# Mutating an antibody Fv against Regulator of sigma D

The target was Regulator of sigma D from Celerinatantimonas.

Target sequence: MLKRVAQAQQRWGGASQVIDNWLAERSQLIVEYCQLVGQKQPKSMQKLPQLEQIQHFCHHLVDYVSTGHFGVFDQIIEDCQDYRRVHGYIQQLAPTTEIIVDFYDKYVEVSDLSELNEFIDTLGIIGESLENRFAIEDKLLAELYQHVVAEQAQTNP

Starting Fv, with heavy (HC) and light (LC) chains each numbered sequentially: VH: EVQLVESGGGLVQPGRSLRLSCAASGFPLHRYSMHWVRQAPGKGLEWVSGIAPLRSITGYADSVKGRFTISRDNAKNSLYLQMNSLRAEDTALYYCAKYDGLFPRPDEDSNVWGQGTMVTVSS VL: DIQMTQSPSSVSASVGDRVTITCRATQGIRRGLAWYQQKPGKAPKLLIYAAIFLHSGVPSRFSGSGSGTDFTLTISSLQPEDFATYYCQQYSETSWTFGGGTKVEIK

Co-folded model of the target and the binder:
């Protein structure tokens, strides 16, 4: 997941300020996810994440989805050549949105994490959904950058 | 199925208050952008207020700012409009409307309106 | 503080006619525009969202076009059930603005 963020920023970064900020949000979101699952130092098990960490991650999930929907996707549709294909990709995000919102609803105001195994399983589902979401979002960015590259080739032979 | 039912309208004197309710069924109301829209008799549609999905970010028309408050109750799956300091120009049919917001589904239930509740402000 | 100017305010037309309704925003709204149909005594019904996409169940004779500030709703061949009032609407996460409406009447 962190490698995917670095690759996305390296490949798509610098196209616009909105997209750059959004990819930075994606990077931060993945860091927070990894902190919750404890992948950095597995020898020292983090038995219970702090409830404030979980709430912050939940808010950031929704903020990331919102920034994409209201900031980035409208720009891609406006600037792309094949708006039907772009619209189709945006519609493919819906299953991942539902999983993210289900997670948000369950954990944003959680006061007691007594079922740690259930949380860990649910966090795995979120990780898979984020990977699927980022792959579709990267297809959307590829549609934008193919158009930008073609325009630059025409103006600077 | 997917429905919005408004209630709480009626006849009220200027300067008084009313609270409108909108009960949602068939979907979790808090996941969608929810709005109040009014239509005075024989007039066009006028947006009144909206609330963002999931978070409590709200918006108001200039004509109602400071007097009206939109809110929701997730446990009751209901949207509310508290209307204070009512004026004659607030007389209208008040609609509750669902908008897909952050989570667009381009299916047939993506935009749903209620039948409206009538508010009459008269002495 | 976006305002929507809709024209014409009314249209008198016959069954089979092409009807065009325009809507102009006071500032750019990209494709954040919807079109609604309202019949007397009924709630508004969504026709077009994101300026150009037909809502589910809406007949293909309806189409939308435009982006930025200038938008158009077209009914390619008017049917008896299309006599109604039409509204354009700018939308965002928490704020909406409606046009003044266009009444389409039978000639």
């Amino acid at each position: 997941m962190l490698k995917r963020v670095a690759q996305a920023q390296q490949r798509w970064g610098g196209a616009s300020q909105v997209i750059d900020n959004w990819l930075a949000e994606r990077s931060q979101l993945i860091v927070e996810y990894c902190q919750l699952v404890g992948q950095k130092q597995p020898k020292s098990m983090q038995k219970l994440p702090q409830l404030e960490q979980i709430q912050h991650f939940c808010h950031h999930l929704v903020d990331y989805v919102s920034t994409g929907h209201f900031g980035v996707f409208d720009q891609i549709i406006e600037d792309c050549q094949d708006y039907r294909r772009v619209h189709g990709y945006i519609q493919q995000l819906a299953p991942t949105t539902e999983i993210i919102v289900d997670f948000y609803d369950k954990y944003v105001e959680v006061s007691d994490l007594s079922e740690l195994n259930e949380f860990i399983d649910t966090l795995g589902i979120i990780g898979e959904s984020l990977e699927n979401r980022f792959a579709i979002e990267d297809k959307l960015l590829a549609e934008l950058y193919q158009h930008v590259v073609a325009e630059q080739a025409q103006t600077n032979p | 199925e997917v429905q919005l039912v408004e209630s709480g309208g009626g006849l009220v004197q200027p300067g008084r208050s009313l609270r409108l309710s909108c009960a949602a069924s068939g979907f979790p109301l808090h996941r969608y952008s929810m709005h109040w829209v009014r239509q005075a008799p024989g007039k066009g549609l006028e947006w009144v207020s909206g609330i963002a999905p999931l978070r409590s970010i709200t918006g108001y028309a200039d004509s109602v700012k400071g007097r009206f408050t939109i809110s929701r109750d997730n446990a009751k799956n209901s949207l509310y409009l508290q209307m204070n300091s009512l004026r004659a120009e607030d007389t209208a049919l008040y609609y509750c409307a669902k908008y897909d917001g952050l989570f667009p589904r381009p299916d047939e239930d993506s935009n749903v309106w209620g039948q409206g509740t009538m508010v009459t402000v008269s002495s | 503080d976006i305002q929507m100017t809709q024209s014409p305010s009314s249209v008198s037309a016959s069954v089979g006619d092409r009807v065009t309704i325009t809507c102009r925003a006071t500032q750019g709204i990209r494709r954040g525009l919807a079109w609604y149909q309202q019949k007397p005594g009924k709630a508004p019904k969504l026709l077009i969202y994101a300026a150009i996409f037909l809502h589910s169940g809406v007949p293909s004779r309806f189409s939308g076009s435009g982006s930025g500030t200038d938008f158009t709703l077209t009914i390619s061949s008017l049917q008896p059930e299309d006599f109604a009032t039409y509204y354009c609407q700018q939308y965002s996460e928490t704020s909406w603005t409606f046009g003044g409406g266009t009444k389409v009447e039978i000639k």

Every structure and binding effect described here was predicted by computation, not measured.

## HC Pro106 to His

HC Pro106, which rested against target Gln91 from CDR-H3, was mutated to His. The variant performed about level with the parent in silico and was not kept. Histidine only grazed Gln91, while HC Leu102 traded target Ser66 for His69, suggesting that little depended on the proline contact.

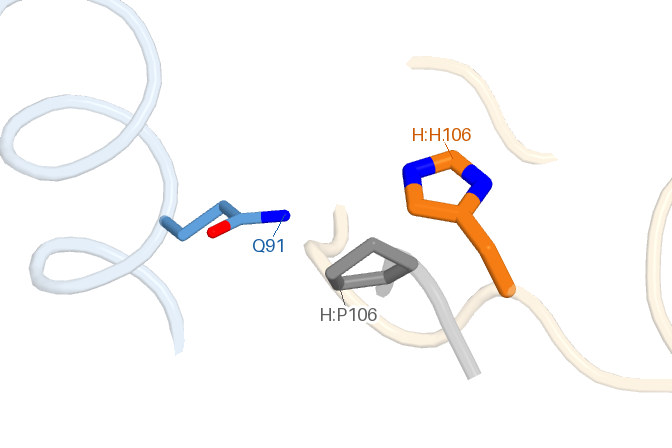
HC Pro106 to His beside target Gln91, with the old side chain gray, the new one orange and target residues blue. These views use one predicted model apiece and draw its polar contacts as dashes; the text goes by what most predictions agree on, which may be fewer bonds.

## LC Arg30 to Ser

In CDR-L1, LC Arg30 lay against target Gln75 and was shortened to Ser. The calculation disfavored this mutation. No reliable pose emerged, so the contacts could not explain the loss.

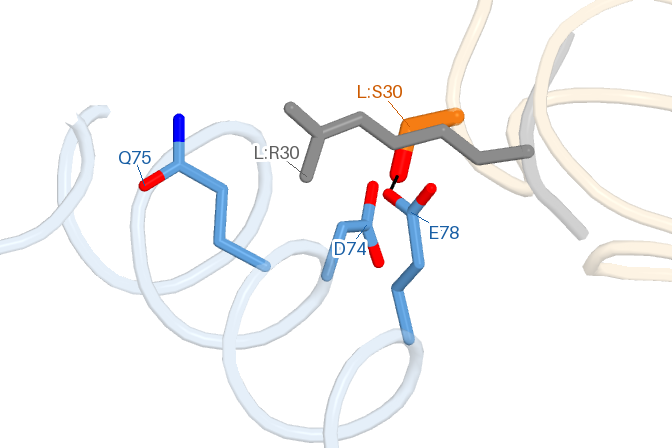
LC Arg30 to Ser, with target Asp74, Gln75 and Glu78.

## HC Gly101 to Leu

HC Gly101 in CDR-H3, whose backbone hydrogen-bonded to target His69, became Leu. This variant underperformed badly in silico. It could not be placed on the target with confidence; possibly the loop needed glycine's small size or backbone freedom.

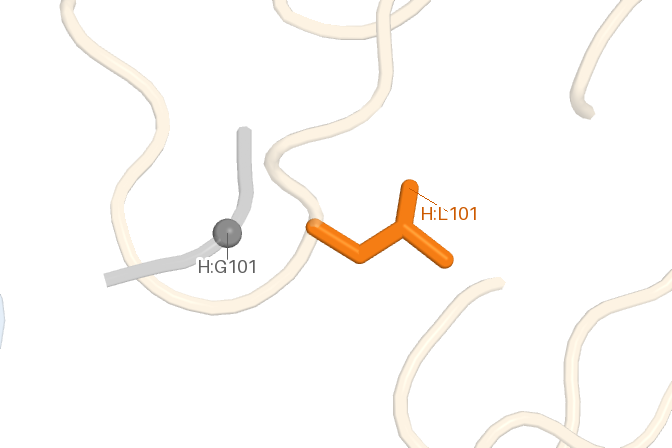
HC Gly101 to Leu, with the variant laid onto the parent's pose and no target residue near enough to draw.

## LC Ile29 to Ser and LC Arg31 to Trp

Two CDR-L1 residues changed: LC Ile29, which had no stable target contact, to Ser, and LC Arg31, salt-bridged to target Glu78, to Trp. The pair was strongly favored by the calculation and became the parent.

LC Trp31 hydrogen-bonded to the backbone of target His69 and packed against His69, Asp74, Ile77 and Ile90. LC Ser29 met target Asp74 and Glu78, while LC Arg30 left target Gln75 and gained hydrogen bonds with Ile77 and Glu78. An indole offers a broad nonpolar face and a hydrogen-bond donor, which probably suited this partly hydrophobic patch, although neither mutation was tested alone.

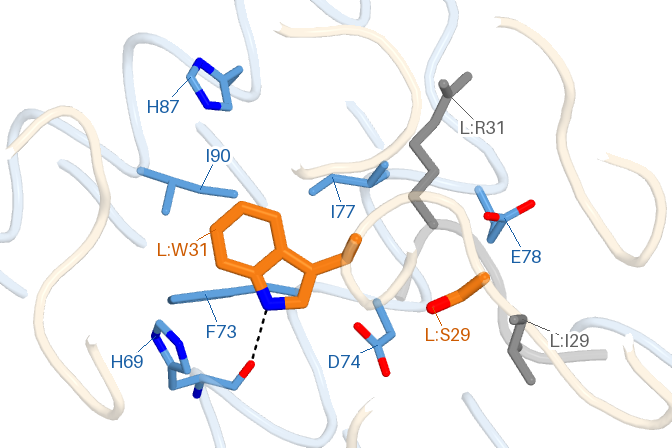
LC Arg31 to Trp and Ile29 to Ser, the old binder laid onto the new pose, with target His69, Phe73, Asp74, Ile77, Glu78, His87 and Ile90.

## HC His30 to Arg and LC Glu93 to Trp

HC His30 in CDR-H1, which touched and hydrogen-bonded to target Asp105, became Arg. LC Glu93 in CDR-L3, against target Phe70, became Trp. Together they underperformed the parent by a wide margin in silico.

The arginine formed a salt bridge with Asp105 and the tryptophan reached target Ser66 and Phe70, but HC Leu102 lost target His69. The added bulk may have displaced CDR-H3, though the contacts did not clearly account for so large a drop.

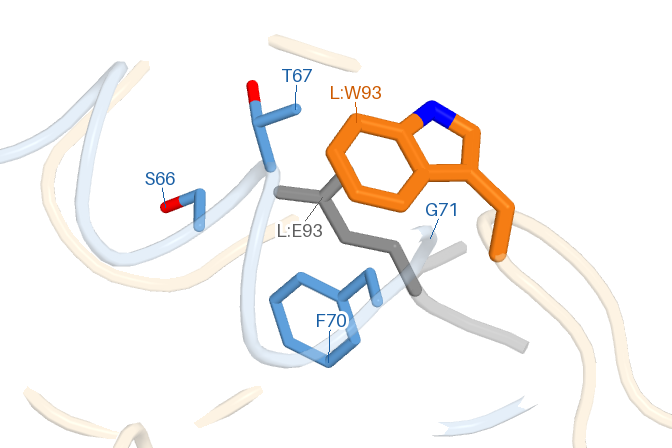
LC Glu93 to Trp, the old binder laid onto the new pose, with target Ser66, Thr67, Phe70 and Gly71.

## LC Tyr49 to Val

The framework residue LC Tyr49, in marginal contact with target His87 and Gln91, was replaced by Val. The change was disfavored by the calculation. Valine made no lasting target contact, although LC Trp31 picked up His87. The tyrosine ring may have filled space that valine could not reach.

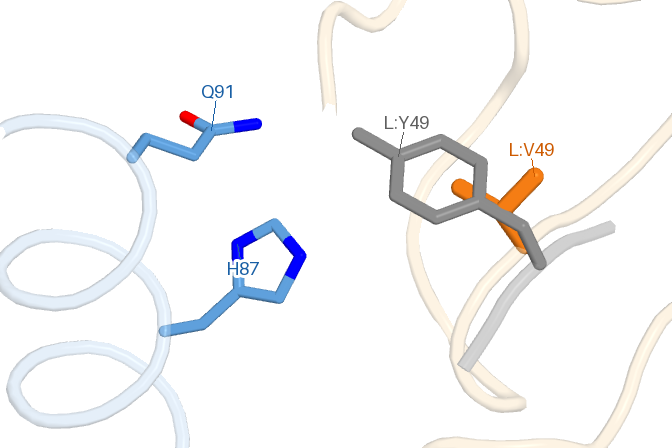
LC Tyr49 to Val, with target His87 and Gln91.

## HC Ser33 to Tyr

HC Ser33 in CDR-H1 just brushed target Phe70 and was enlarged to Tyr. The calculation strongly disfavored the variant. Tyrosine did pack against Phe70, but HC Leu102 lost target Ser66 and Phe70, and LC Trp31 lost its hydrogen bond to target His69. The ring probably competed for space that the leucine already used well.

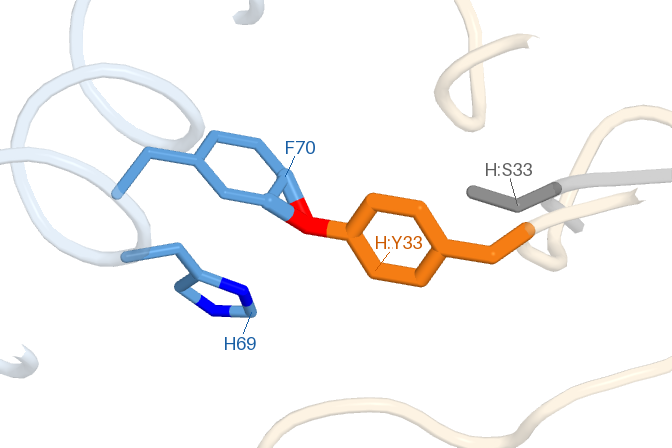
HC Ser33 to Tyr, with target His69 and Phe70.

## HC Leu54 to Ile, HC Arg55 to Leu and HC Pro106 to Leu

In CDR-H2, HC Leu54, against target Val62, Val101 and Tyr104, became Ile, and HC Arg55, touching target Val62 and salt-bridged to Asp63, became Leu. HC Pro106, by now only skimming target Gln91, also became Leu. In silico, the variant fell far short of the parent.

The isoleucine kept the same partners and HC Leu106 reached target His87 and Gln91. However, the Asp63 salt bridge disappeared, and LC Trp31 lost target Asp74 and its hydrogen bond to His69. These polar losses plausibly outweighed the added packing.

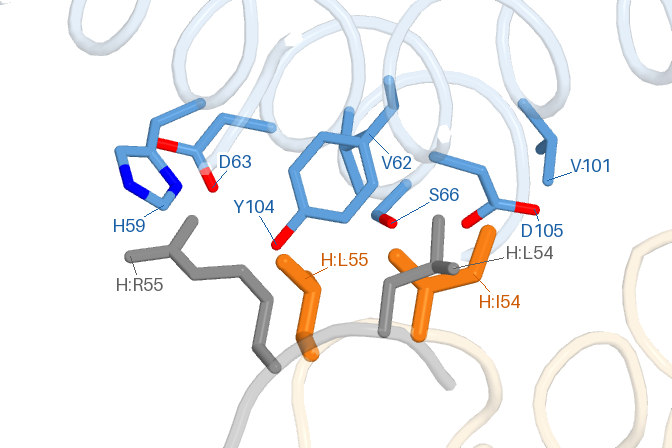
HC Leu54 to Ile and Arg55 to Leu, with target His59, Val62, Asp63, Ser66, Val101, Tyr104 and Asp105.

## HC Gly101 to Pro

HC Gly101, still bonded through its backbone to target His69, was mutated to Pro. The variant underperformed in silico. Proline touched His69 without the hydrogen bond, HC Leu102 lost target Ser66, and HC Phe103 lost target Glu98. Proline lacks an amide hydrogen and restricts the backbone, so it likely altered a loop shape that glycine allowed.

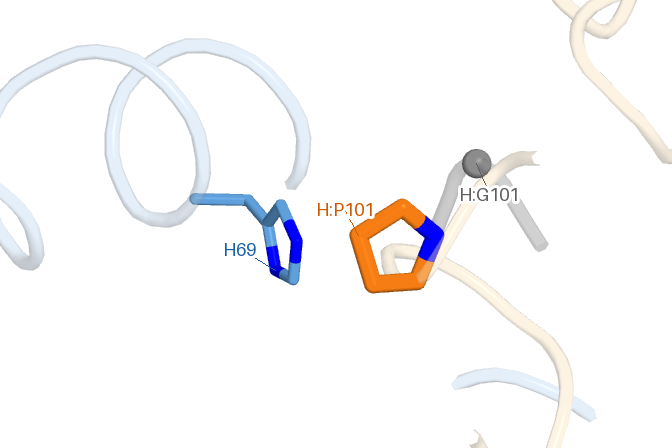
HC Gly101 to Pro, the old binder laid onto the new pose, with target His69.

## HC Pro28 to Thr, HC Ile57 to Thr and LC Tyr91 to Phe

HC Pro28 in CDR-H1 and HC Ile57 in CDR-H2, neither in steady contact with the target, both became Thr. LC Tyr91 in CDR-L3, against target Phe70, became Phe. This variant outperformed the parent in silico and replaced it.

LC Phe91 retained the Phe70 contact, neither threonine engaged the target, and HC His30 lost its packing against target Asp105. The contacts did not explain the gain, and no single mutation could be credited.

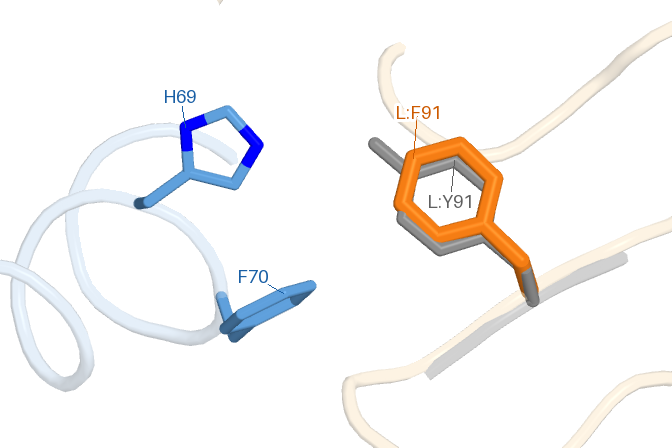
LC Tyr91 to Phe, with target His69 and Phe70.

## HC Leu102 to Thr and LC Arg30 to Val

HC Leu102, nestled among target Val65, Ser66, His69 and Phe70, was changed to Thr, and LC Arg30 to Val. The arginine had packed against target Ile77 and Tyr83, hydrogen-bonded with Ile77 and Glu78, and formed a salt bridge with Glu78. The pair was heavily disfavored by the calculation.

Threonine held no stable contact, while valine touched Ile77 and made a backbone hydrogen bond to target Asp74. New hydrogen bonds elsewhere in the LC apparently could not offset the lost hydrophobic anchor and salt bridge.

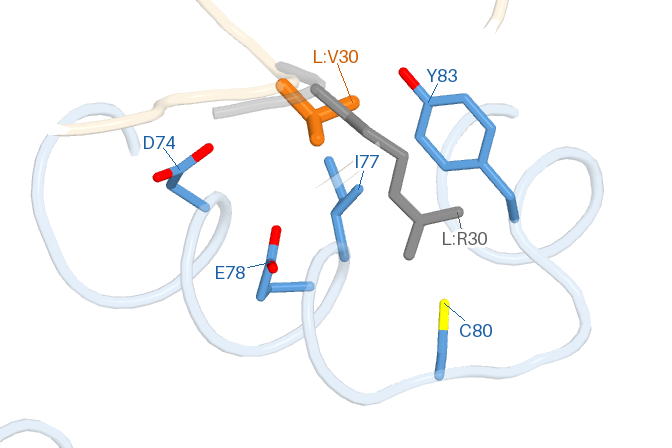
LC Arg30 to Val, with target Asp74, Ile77, Glu78, Cys80 and Tyr83.

## HC Leu54 to Gly, HC Arg55 to Tyr and HC Arg105 to Tyr

HC Leu54, against target Val62, Val101 and Tyr104 and backbone-bonded to Tyr104, became Gly. HC Arg55, on target Val62 and paired with Asp63, became Tyr, as did HC Arg105 in CDR-H3, on target Gln91. The combination greatly underperformed in silico.

Glycine scarcely reached Val62 and Tyr104, HC Tyr55 met target His59 and Asp63 without a salt bridge, and HC Tyr105 kept Gln91. Stripping CDR-H2 of both nonpolar packing and charge pairing was the likely cost.

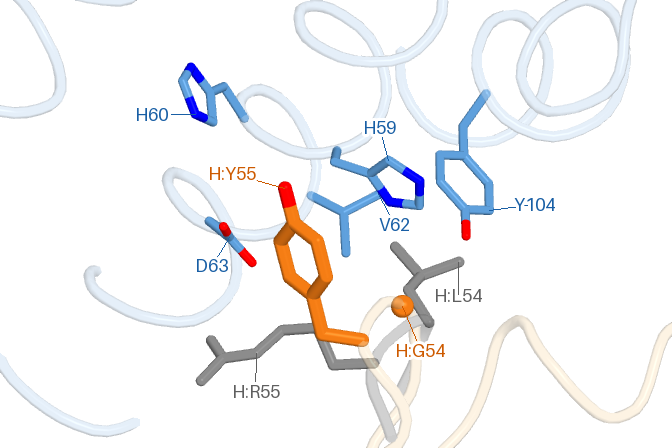
HC Leu54 to Gly and Arg55 to Tyr, the old binder laid onto the new pose, with target His59, His60, Val62, Asp63 and Tyr104.

## HC Gly101 to Ile, HC Arg105 to Trp and LC Phe53 to Ile

HC Gly101, bonded to target His69, became Ile, and HC Arg105, on target Gln91, became Trp. LC Phe53 in CDR-L2, spanning target Tyr83, Arg84 and His87, became Ile. The calculation disfavored this set by a large margin.

HC Ile101 kept the hydrogen bond and touched target Phe70, but HC Leu102 lost target Val65 and Ser66, again suggesting that replacing the glycine disturbed its neighbor. The tryptophan found no steady partner and LC Ile53 held only His87, so all three mutations may have contributed.

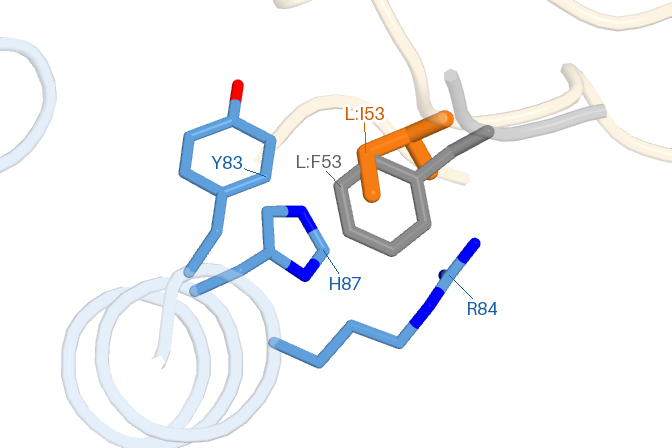
LC Phe53 to Ile, with target Tyr83, Arg84 and His87.

## LC Ser29 to Lys, LC Trp31 to Ile and LC Glu93 to Ile

LC Ser29, now hydrogen-bonded to target Asp74, became Lys. Ile replaced both LC Trp31, among target His69, Asp74, Ile77 and Ile90, and LC Glu93, on target Phe70. The parent far outperformed this variant in silico.

Lysine only skimmed target Asp74 and Glu78. LC Ile31 gained a backbone hydrogen bond to target Tyr83 but packed against Ile77 alone. LC Ile93 kept Phe70, while LC Phe91 lost it. Removing the indole's broad coverage probably mattered, though it was not isolated.

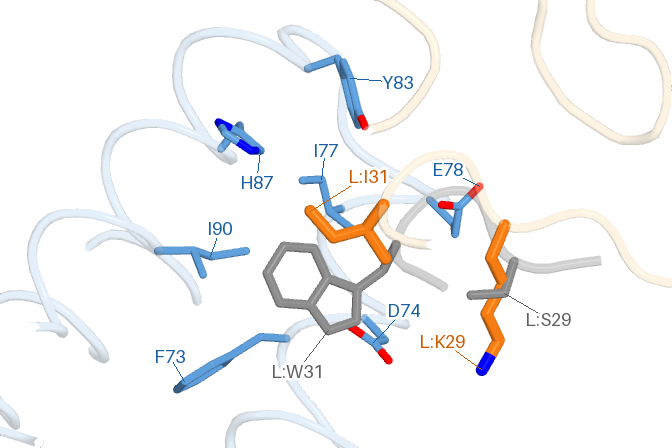
LC Trp31 to Ile and Ser29 to Lys, with target Phe73, Asp74, Ile77, Glu78, Tyr83, His87 and Ile90.

## LC Ile52 to Met and LC Phe53 to Tyr

In CDR-L2, LC Ile52 became Met and LC Phe53 became Tyr. Both had touched target Tyr83 and Arg84, and the phenylalanine also His87. The mutations were sharply disfavored by the calculation. Both new residues lost Arg84 while keeping their other partners, hinting that this patch was sensitive even to conservative changes in shape.

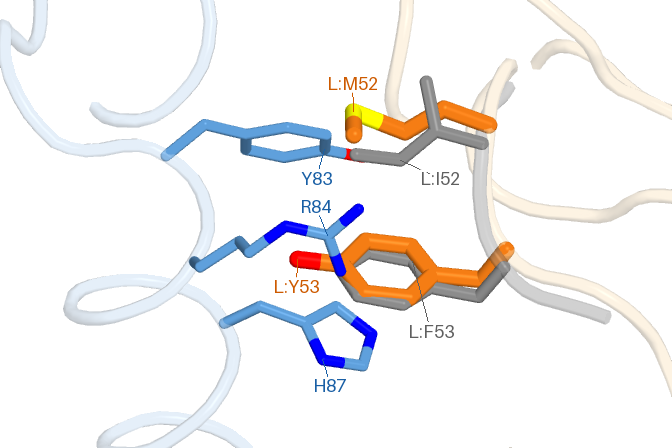
LC Phe53 to Tyr and Ile52 to Met, with target Tyr83, Arg84 and His87.

## HC Tyr99 to Asp

HC Tyr99 in CDR-H3 had no persistent target contact and was mutated to Asp. The calculation favored the variant, and it was carried forward. Aspartate did not engage the target either, but HC His30 regained packing on target Asp105, LC Trp31 added target Phe73, and HC Pro53 lost target Phe70. The effect was presumably indirect, perhaps through loop positioning.

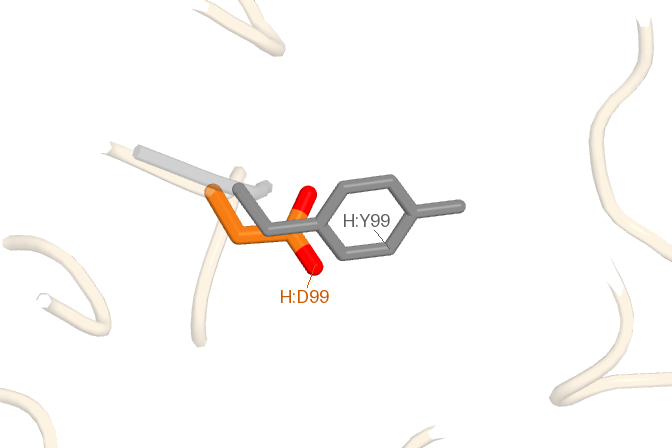
HC Tyr99 to Asp, with no target residue near enough to draw.

## The resulting design

The best design carried HC Pro28 to Thr, Ile57 to Thr and Tyr99 to Asp, with LC Ile29 to Ser, Arg31 to Trp and Tyr91 to Phe. It far outperformed the starting Fv in silico, and its interface was predicted with confidence.

Final sequence: VH: EVQLVESGGGLVQPGRSLRLSCAASGFTLHRYSMHWVRQAPGKGLEWVSGIAPLRSTTGYADSVKGRFTISRDNAKNSLYLQMNSLRAEDTALYYCAKDDGLFPRPDEDSNVWGQGTMVTVSS VL: DIQMTQSPSSVSASVGDRVTITCRATQGSRWGLAWYQQKPGKAPKLLIYAAIFLHSGVPSRFSGSGSGTDFTLTISSLQPEDFATYYCQQFSETSWTFGGGTKVEIK

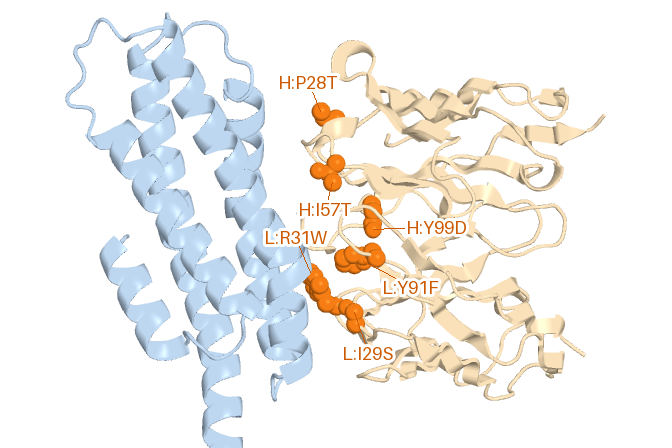
The whole final complex, with the target pale blue, the binder pale orange and side chains that differ from the start as orange spheres.

## What this target wants from a binder

The predictions favored nonpolar packing around target His69 and Phe70, secured by hydrogen bonds. That meant glycine at HC 101, leucine at HC 102, an aromatic ring at LC 91, and tryptophan at LC 31 alongside a small polar residue at LC 29. Further packing came from HC Leu54, Phe103 and Pro104, and from LC Tyr49, Ile52 and Phe53 around target Tyr83, Arg84 and His87.

At the target's acidic residues, the favored designs kept arginines: HC Arg31 for Asp102 and Asp105, HC Arg55 for Asp63, and LC Arg30 for Glu78.

The calculation disfavored variants that replaced HC Gly101, crowded target Phe70 with large rings at HC 33 or LC 93, shrank the hydrophobic anchors, removed the arginine at HC 55 or LC 30, or reshaped CDR-L2. Many of these lessons came from combined mutations and remained inferences. New contacts were generally not favored when they came at the expense of those made by HC Leu102 or LC Trp31.